# Designing a nanobody against a Bacteroidota UPF0102 protein

The target was UPF0102 protein UZ11_BCD004000653 from Bacteroidota, or possibly one domain of it: MKSNRLIGEKGESIACQYLIEHGYTLLERNWTVGHKEIDIICKDDDLYVFVEVKTRKVLKQGLPEESISEQKIKSVTDAALIFLEDKKYKDIRFDVISIILKNESQFELLHIKDAFY

The starting binder was this nanobody: QVQLQESGGGLVAAGGSLRLSCAASGNDSSKYPMGWYRQAPGKERELVASIVSNGVTIYADSVKGRFTISRDNAKNTVYLAMASLKPEDTAVYYCAAYEFKYISRDTPLVRANLYWGQGTQVTVSS

Modelled complex:
Amino acid sequence: MKSNRLIGEKGESIACQYLIEHGYTLLERNWTVGHKEIDIICKDDDLYVFVEVKTRKVLKQGLPEESISEQKIKSVTDAALIFLEDKKYKDIRFDVISIILKNESQFELLHIKDAFY
Amino acid sequence: QVQLQESGGGLVAAGGSLRLSCAASGNDSSKYPMGWYRQAPGKERELVASIVSNGVTIYADSVKGRFTISRDNAKNTVYLAMASLKPEDTAVYYCAAYEFKYISRDTPLVRANLYWGQGTQVTVSS
């Protein structure tokens, strides 16, 4: 009965809206290869950006303080390289968007650029 | 603050069409990204389609090719044209608008205020 997926889906929608509103080109949402998943793949001009979205409800945990595990970092970076196998690129970036769900109508978002590699 | 008023819901036979409208009012409402969500009985509210301030659109995979979101900035109104309707499209459809505001100059912390309409029922009969 844990609702982490449902919380994450609302957060991912907010993150996508934020990125597009701030000039990013959305390429993929919830992109999977095997058992690996990347929450959002987008571009900032010529830069491929792979985004992990972390979402929390204020009542449960306060701030989104969870770091991304080393296993998750490896999974996301491996998946990104697979995504890029047939593409020309010079630079990539891994970002985190942290979202706190205050209620059905209010969210706080922190976009942490270049958050891991 | 933003107020949203939906219209256009109703009962329609499978394969039919409907057009939903969402009129927005309030300060600066014309510049917010807007979209449509839906909530079927016993399910969580899910994104159907959205249109950001520069006109870029997003669709859920389940509605691609059948639904079209558009915006009339002069009327401050967002439309959802729904074609080839299926019984699984039955839901309450909610209009939403996103307000993004910076809270802190030192960290790019942004508040997302999500304004909701009251919802309009769409029922697709088989």

With each chain numbered sequentially, the site had a helical part and a strand part. On the target's helix, Q17, I20 and E21 met side chains from the nanobody's CDR loops. Along the target's strand, the far end of CDR3 paired backbone to backbone with L109, F107 and the adjoining loop residue S105. All structures and binding outcomes here were computed, and none was measured.

Each design was made from the best one so far, called the parent, and compared with it.

Design 1 combined P33R, P108S, V110Y and A112L. Binder P33 had rested on target E21 and P108 on target L110, while V110 and A112 paired with the target strand. The design ranked lower and gave no reliable model of the complex. Bulk along the paired backbone may have interfered, but no change was isolated.

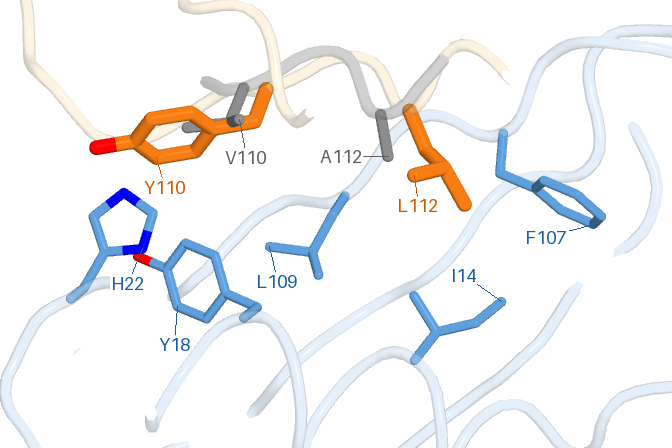
V110Y and A112L near target Y18, F107 and L109, with old side chains gray, new ones orange and target residues blue. Dashes in these pictures mark polar contacts in a single prediction; a bond that most other predictions lack is treated as absent in the text.

Design 2 made S50R and R111L. Binder S50 had hydrogen-bonded to target Q17, and R111 had formed a salt bridge with target E108. Binding was predicted to be weaker. The pose was uncertain, so losing those polar contacts was only a possible cause.

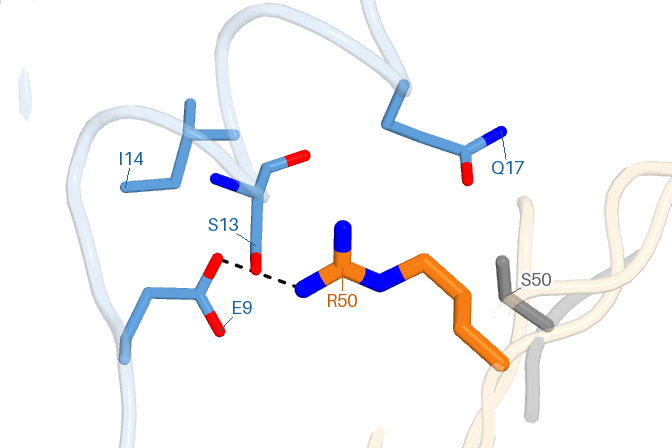
S50R beside target S13, I14 and Q17.

Design 3 tried V110W alone, at a CDR3 valine whose backbone bonded to target L109. It scored below the parent and could not be placed with confidence. Together with the earlier tyrosine, this suggested little room for a large ring here.

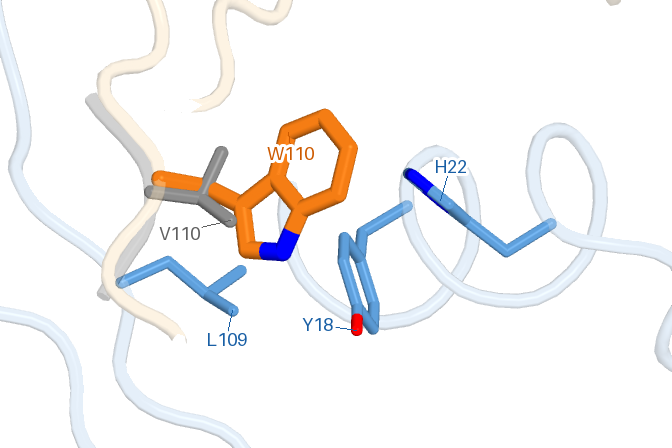
V110W with target Y18, H22 and L109.

Design 4 brought together P33V, S50L, F100W and P108G. The prolines had touched target E21 and L110, the serine had bonded to target Q17, and the phenylalanine had lain against target Q17 and Y18. The set was predicted to be harmful. Without a dependable structure, the loss could not be traced to any one change.

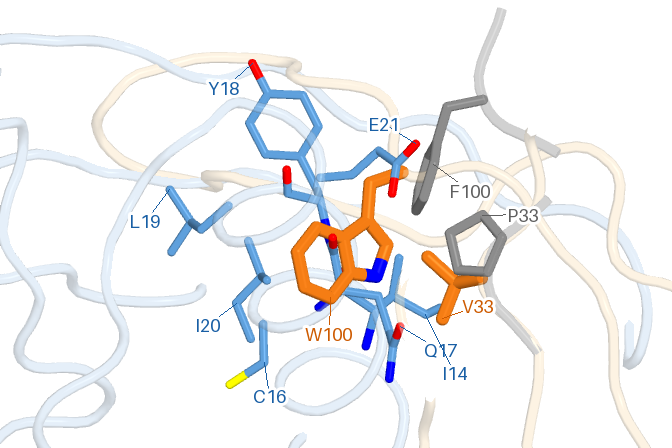
F100W and P33V, laid onto the parent's pose, near target Q17, Y18 and E21.

Design 5 was N113H, replacing a CDR3 asparagine that hydrogen-bonded to target Q106. It ranked lower. Histidine may have failed to reproduce that bond, though the model was too uncertain to tell.

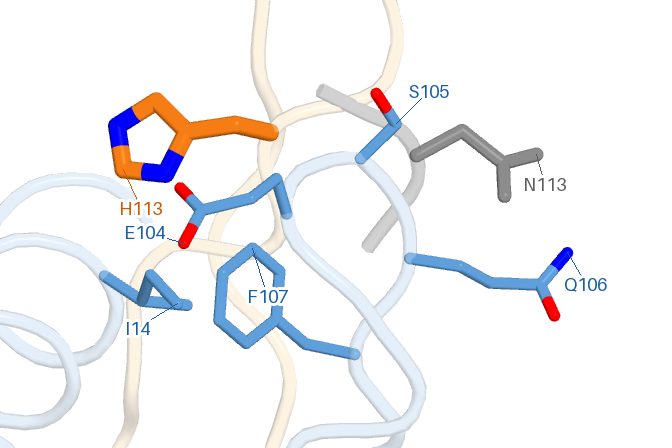
N113H, overlaid on the parent's pose, near target S105, Q106 and F107.

Design 6 carried S50H, Y102F, L109F and A112N. On the target, the old residues had respectively bonded to Q17, grazed H22, leaned on L110 and paired with F107. The result scored below the parent, with no trustworthy pose. Crowding at binder positions 50 and 112 was one possible explanation.

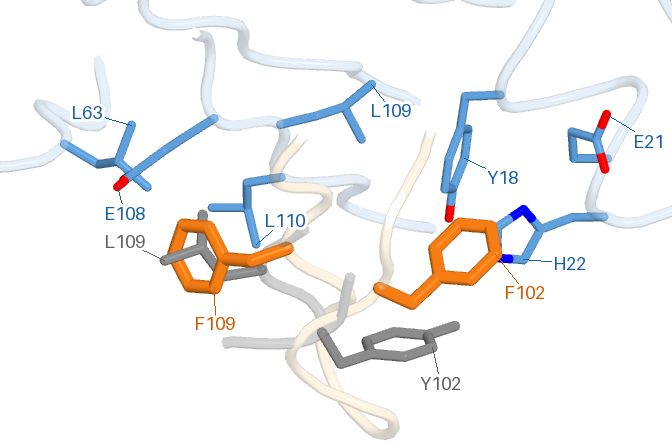
L109F and Y102F near target H22, E108, L109 and L110.

Design 7 made V52L in CDR2, where valine sat against target I20. This change was predicted to weaken binding. Its contacts remained unresolved, but the longer side chain may have been hard to fit against the helix.

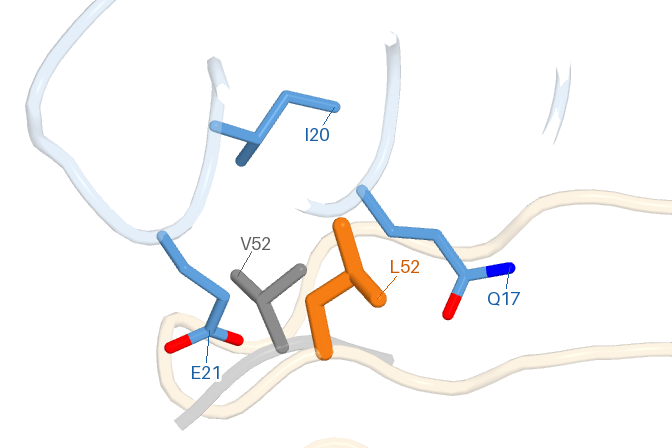
V52L beside target Q17, I20 and E21.

Design 8 tested L114Q. The leucine had contacted target S105 and F107 while its backbone bonded to S105. Glutamine ranked lower. No convincing complex emerged, although a polar amide would plausibly cover the target's phenyl ring less well.

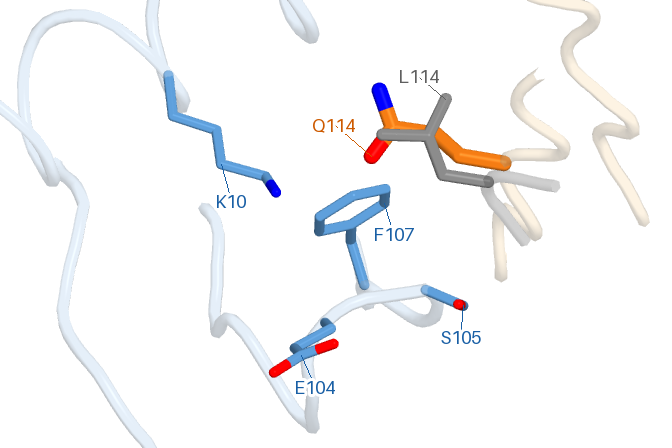
L114Q with target K10, E104, S105 and F107.

Design 9 paired F100W with P108T, both in CDR3. The phenylalanine had touched target Q17 and Y18, and the proline target L110. This design ranked higher and became the parent. W100 kept those helix contacts and also reached target F107, while T108 made a backbone hydrogen bond with target H111. The larger ring appeared to bridge helix and strand, and threonine, which has the backbone NH that proline lacks, may have helped extend the pairing. Neither could take sole credit, and F100W had also been part of the lower-ranked design 4.

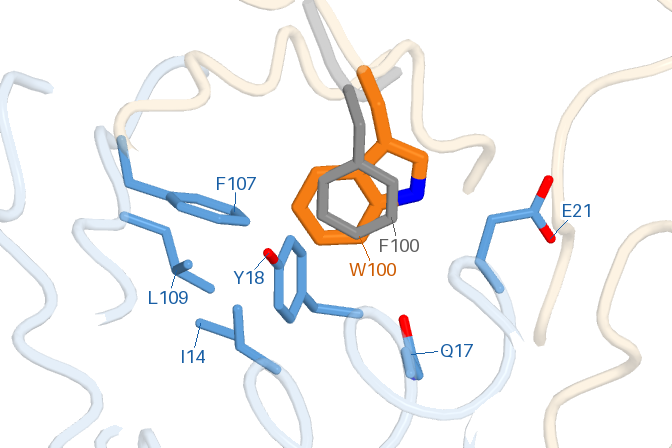
F100W among target I14, Q17, Y18 and F107.

Design 10 made A112G, removing the methyl group from an alanine that both touched target F107 and bonded to its backbone. It was predicted to bind far more tightly, and the glycine was kept. The backbone bond survived, the packing went, and the nanobody shifted. Binder Y98 gained a hydrogen bond to target S13 and binder E44 one to target N30, while V56 left target I20. The methyl may have obstructed a better fit, or glycine may have allowed a more suitable backbone shape. Either reading agreed with the poorer designs carrying leucine or asparagine here.

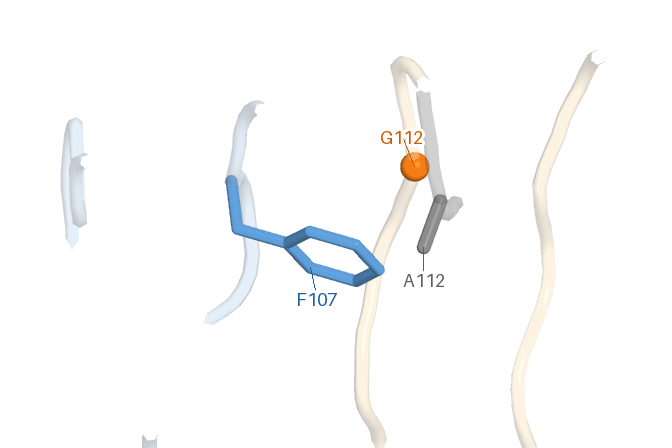
A112G next to target F107.

Design 11 combined T108P and L114F. The threonine had touched and bonded to target H111, and the leucine now lay against target I14 and F107. The pair scored below the parent. F114 kept similar contacts, but proline lost the backbone bond, and in the shifted pose binder S53 lost its hydrogen bonding to target E21. Shortened strand pairing was a likely contributor, though the phenylalanine could have mattered too.

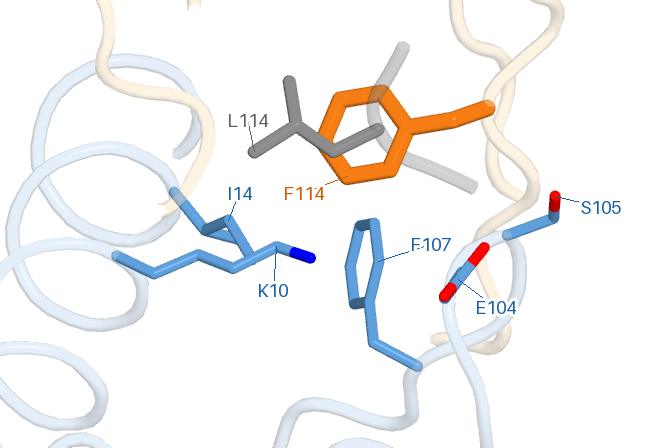
L114F near target I14, S105 and F107.

Design 12 introduced V52S, I58L, Y98I and R111S. V52 had touched target I20 and E21, and I58 target I20. Y98 had covered target S13, I14 and Q17, and R111 had formed a salt bridge with target E108 while lying near the target's positive K102. The design ranked higher, and all four changes went forward. L58 still met target I20, whereas the other new residues made little contact. Framework Y37 gained a bond to target Q17 as binder S50 lost its own. Less crowding or less charge repulsion might have helped, but the contacts did not clearly explain the gain.

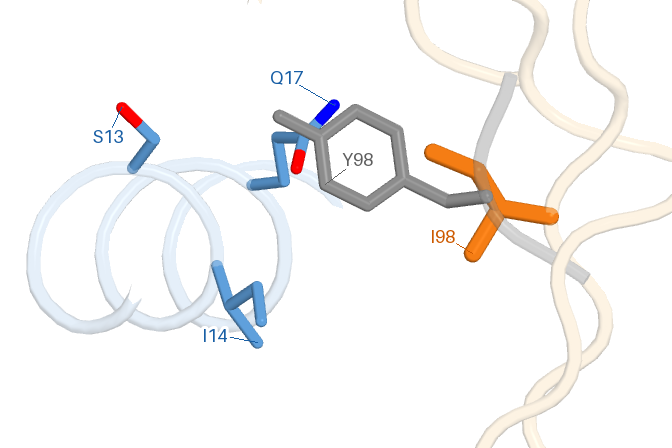
Y98I beside target S13, I14 and Q17.

Design 13 was T108G, at the threonine that rested on target H111 and paired with its backbone. Glycine was predicted to be harmful. It preserved the hydrogen bond but gave up the packing, which suggested that this position also needed a side chain, for contact or to limit flexibility.

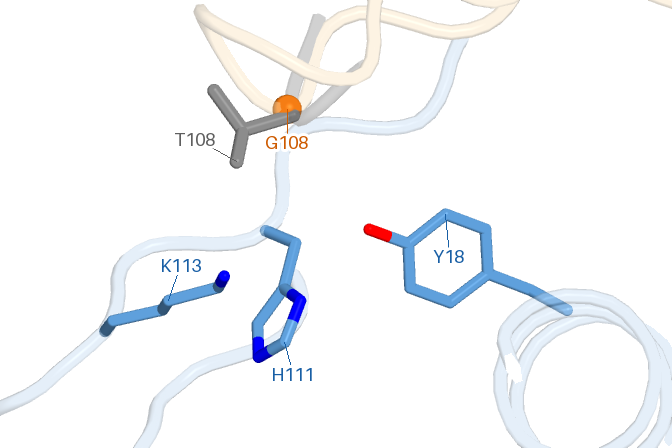
T108G with target Y18, H111 and K113.

Design 14 made P33A and S50D, at residues touching target E21 and Q17 respectively. It ranked lower. A33 contacted target Q17 instead of E21, D50 bonded to target S13, and binder Y37 switched its bond from target Q17 to S13. Placing a charge in the interface may have cost more than the new bonds repaid, although the alanine's effect could not be separated.

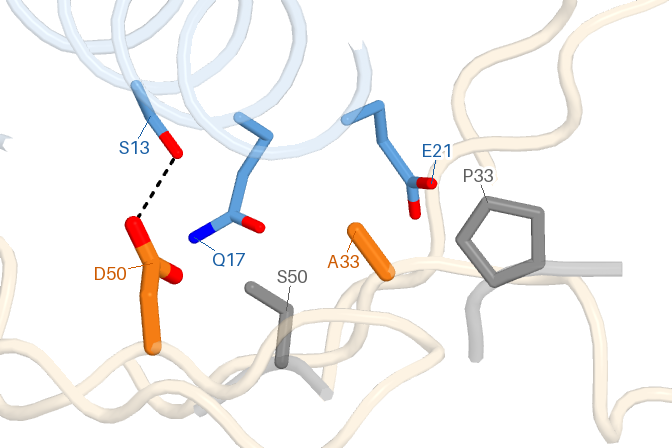
S50D and P33A near target S13, Q17 and E21.

Design 15 joined N113T with L114I. By now the asparagine only brushed target S105 through F107, while the leucine sat against S105 and F107 and bonded to the former's backbone. This design scored above the parent and replaced it. The contacts were essentially unchanged and did not account for the gain. Both new residues branch at the beta carbon, which may have favored an extended backbone.

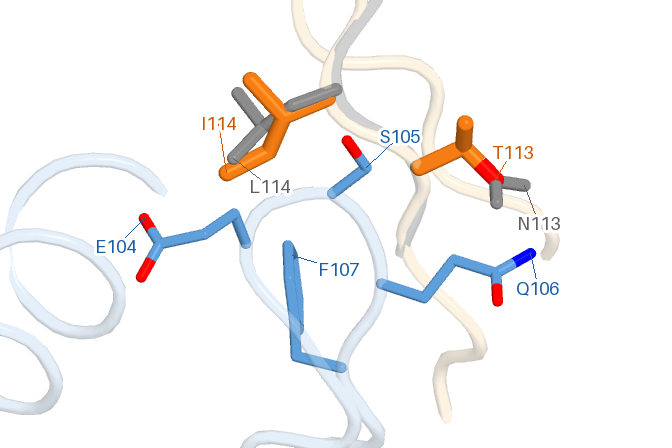
L114I and N113T along target E104, S105, Q106 and F107.

Design 16 tried P33T in CDR1, where proline rested on target E21. Tighter binding was predicted, and the change was kept. Threonine hydrogen-bonded to E21 and touched target Q17. Elsewhere, binder S50 regained its bond to Q17 and W100 reached target I14, though Y102 lost a bond to target H22. A small hydroxyl-bearing side chain probably suited this polar patch. Arginine, valine and alanine had appeared here only alongside other changes.

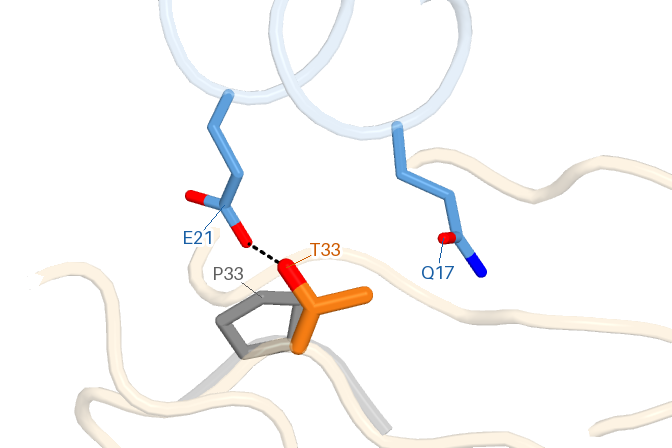
P33T beside target Q17 and E21.

Design 16 was the best overall and ranked far higher than the start. It carried P33T, V52S, I58L, Y98I, F100W, P108T, R111S, A112G, N113T and L114I: QVQLQESGGGLVAAGGSLRLSCAASGNDSSKYTMGWYRQAPGKERELVASISSNGVTLYADSVKGRFTISRDNAKNTVYLAMASLKPEDTAVYYCAAIEWKYISRDTTLVSGTIYWGQGTQVTVSS

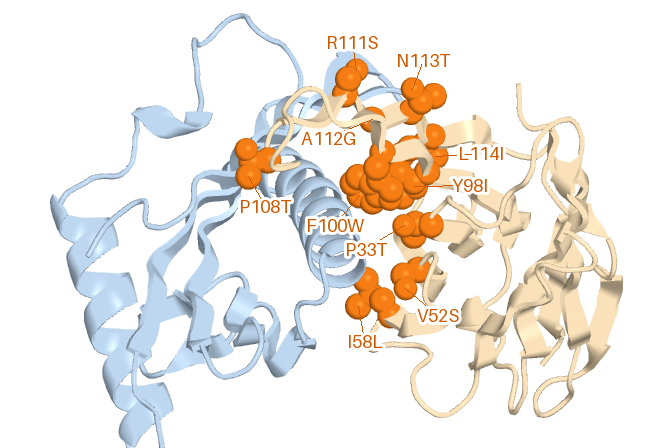
The final complex, with the target pale blue, the binder pale orange and side chains that differ from the start as orange spheres.

The predictions favored a CDR3 running along the target strand, with the backbones of binder T108, V110, G112 and I114 paired to target H111, L109, F107 and S105. Glycine at 112 gave the clearest single gain, while the other three positions held compact, beta-branched side chains. Nearby, the large aromatic W100 linked the strand to the helix.

Against that helix, the predictions favored small hydrogen-bonding residues, with binder T33 and S53 facing target E21, and S50 joining Y37 at target Q17. Aliphatic V56 and L58 covered target I20. The single changes to avoid were V52L, T108G, V110W, N113H and L114Q. On the weaker evidence of combined changes, the predictions also disfavored proline at 108, larger residues at 112, and bulky or charged replacements for S50.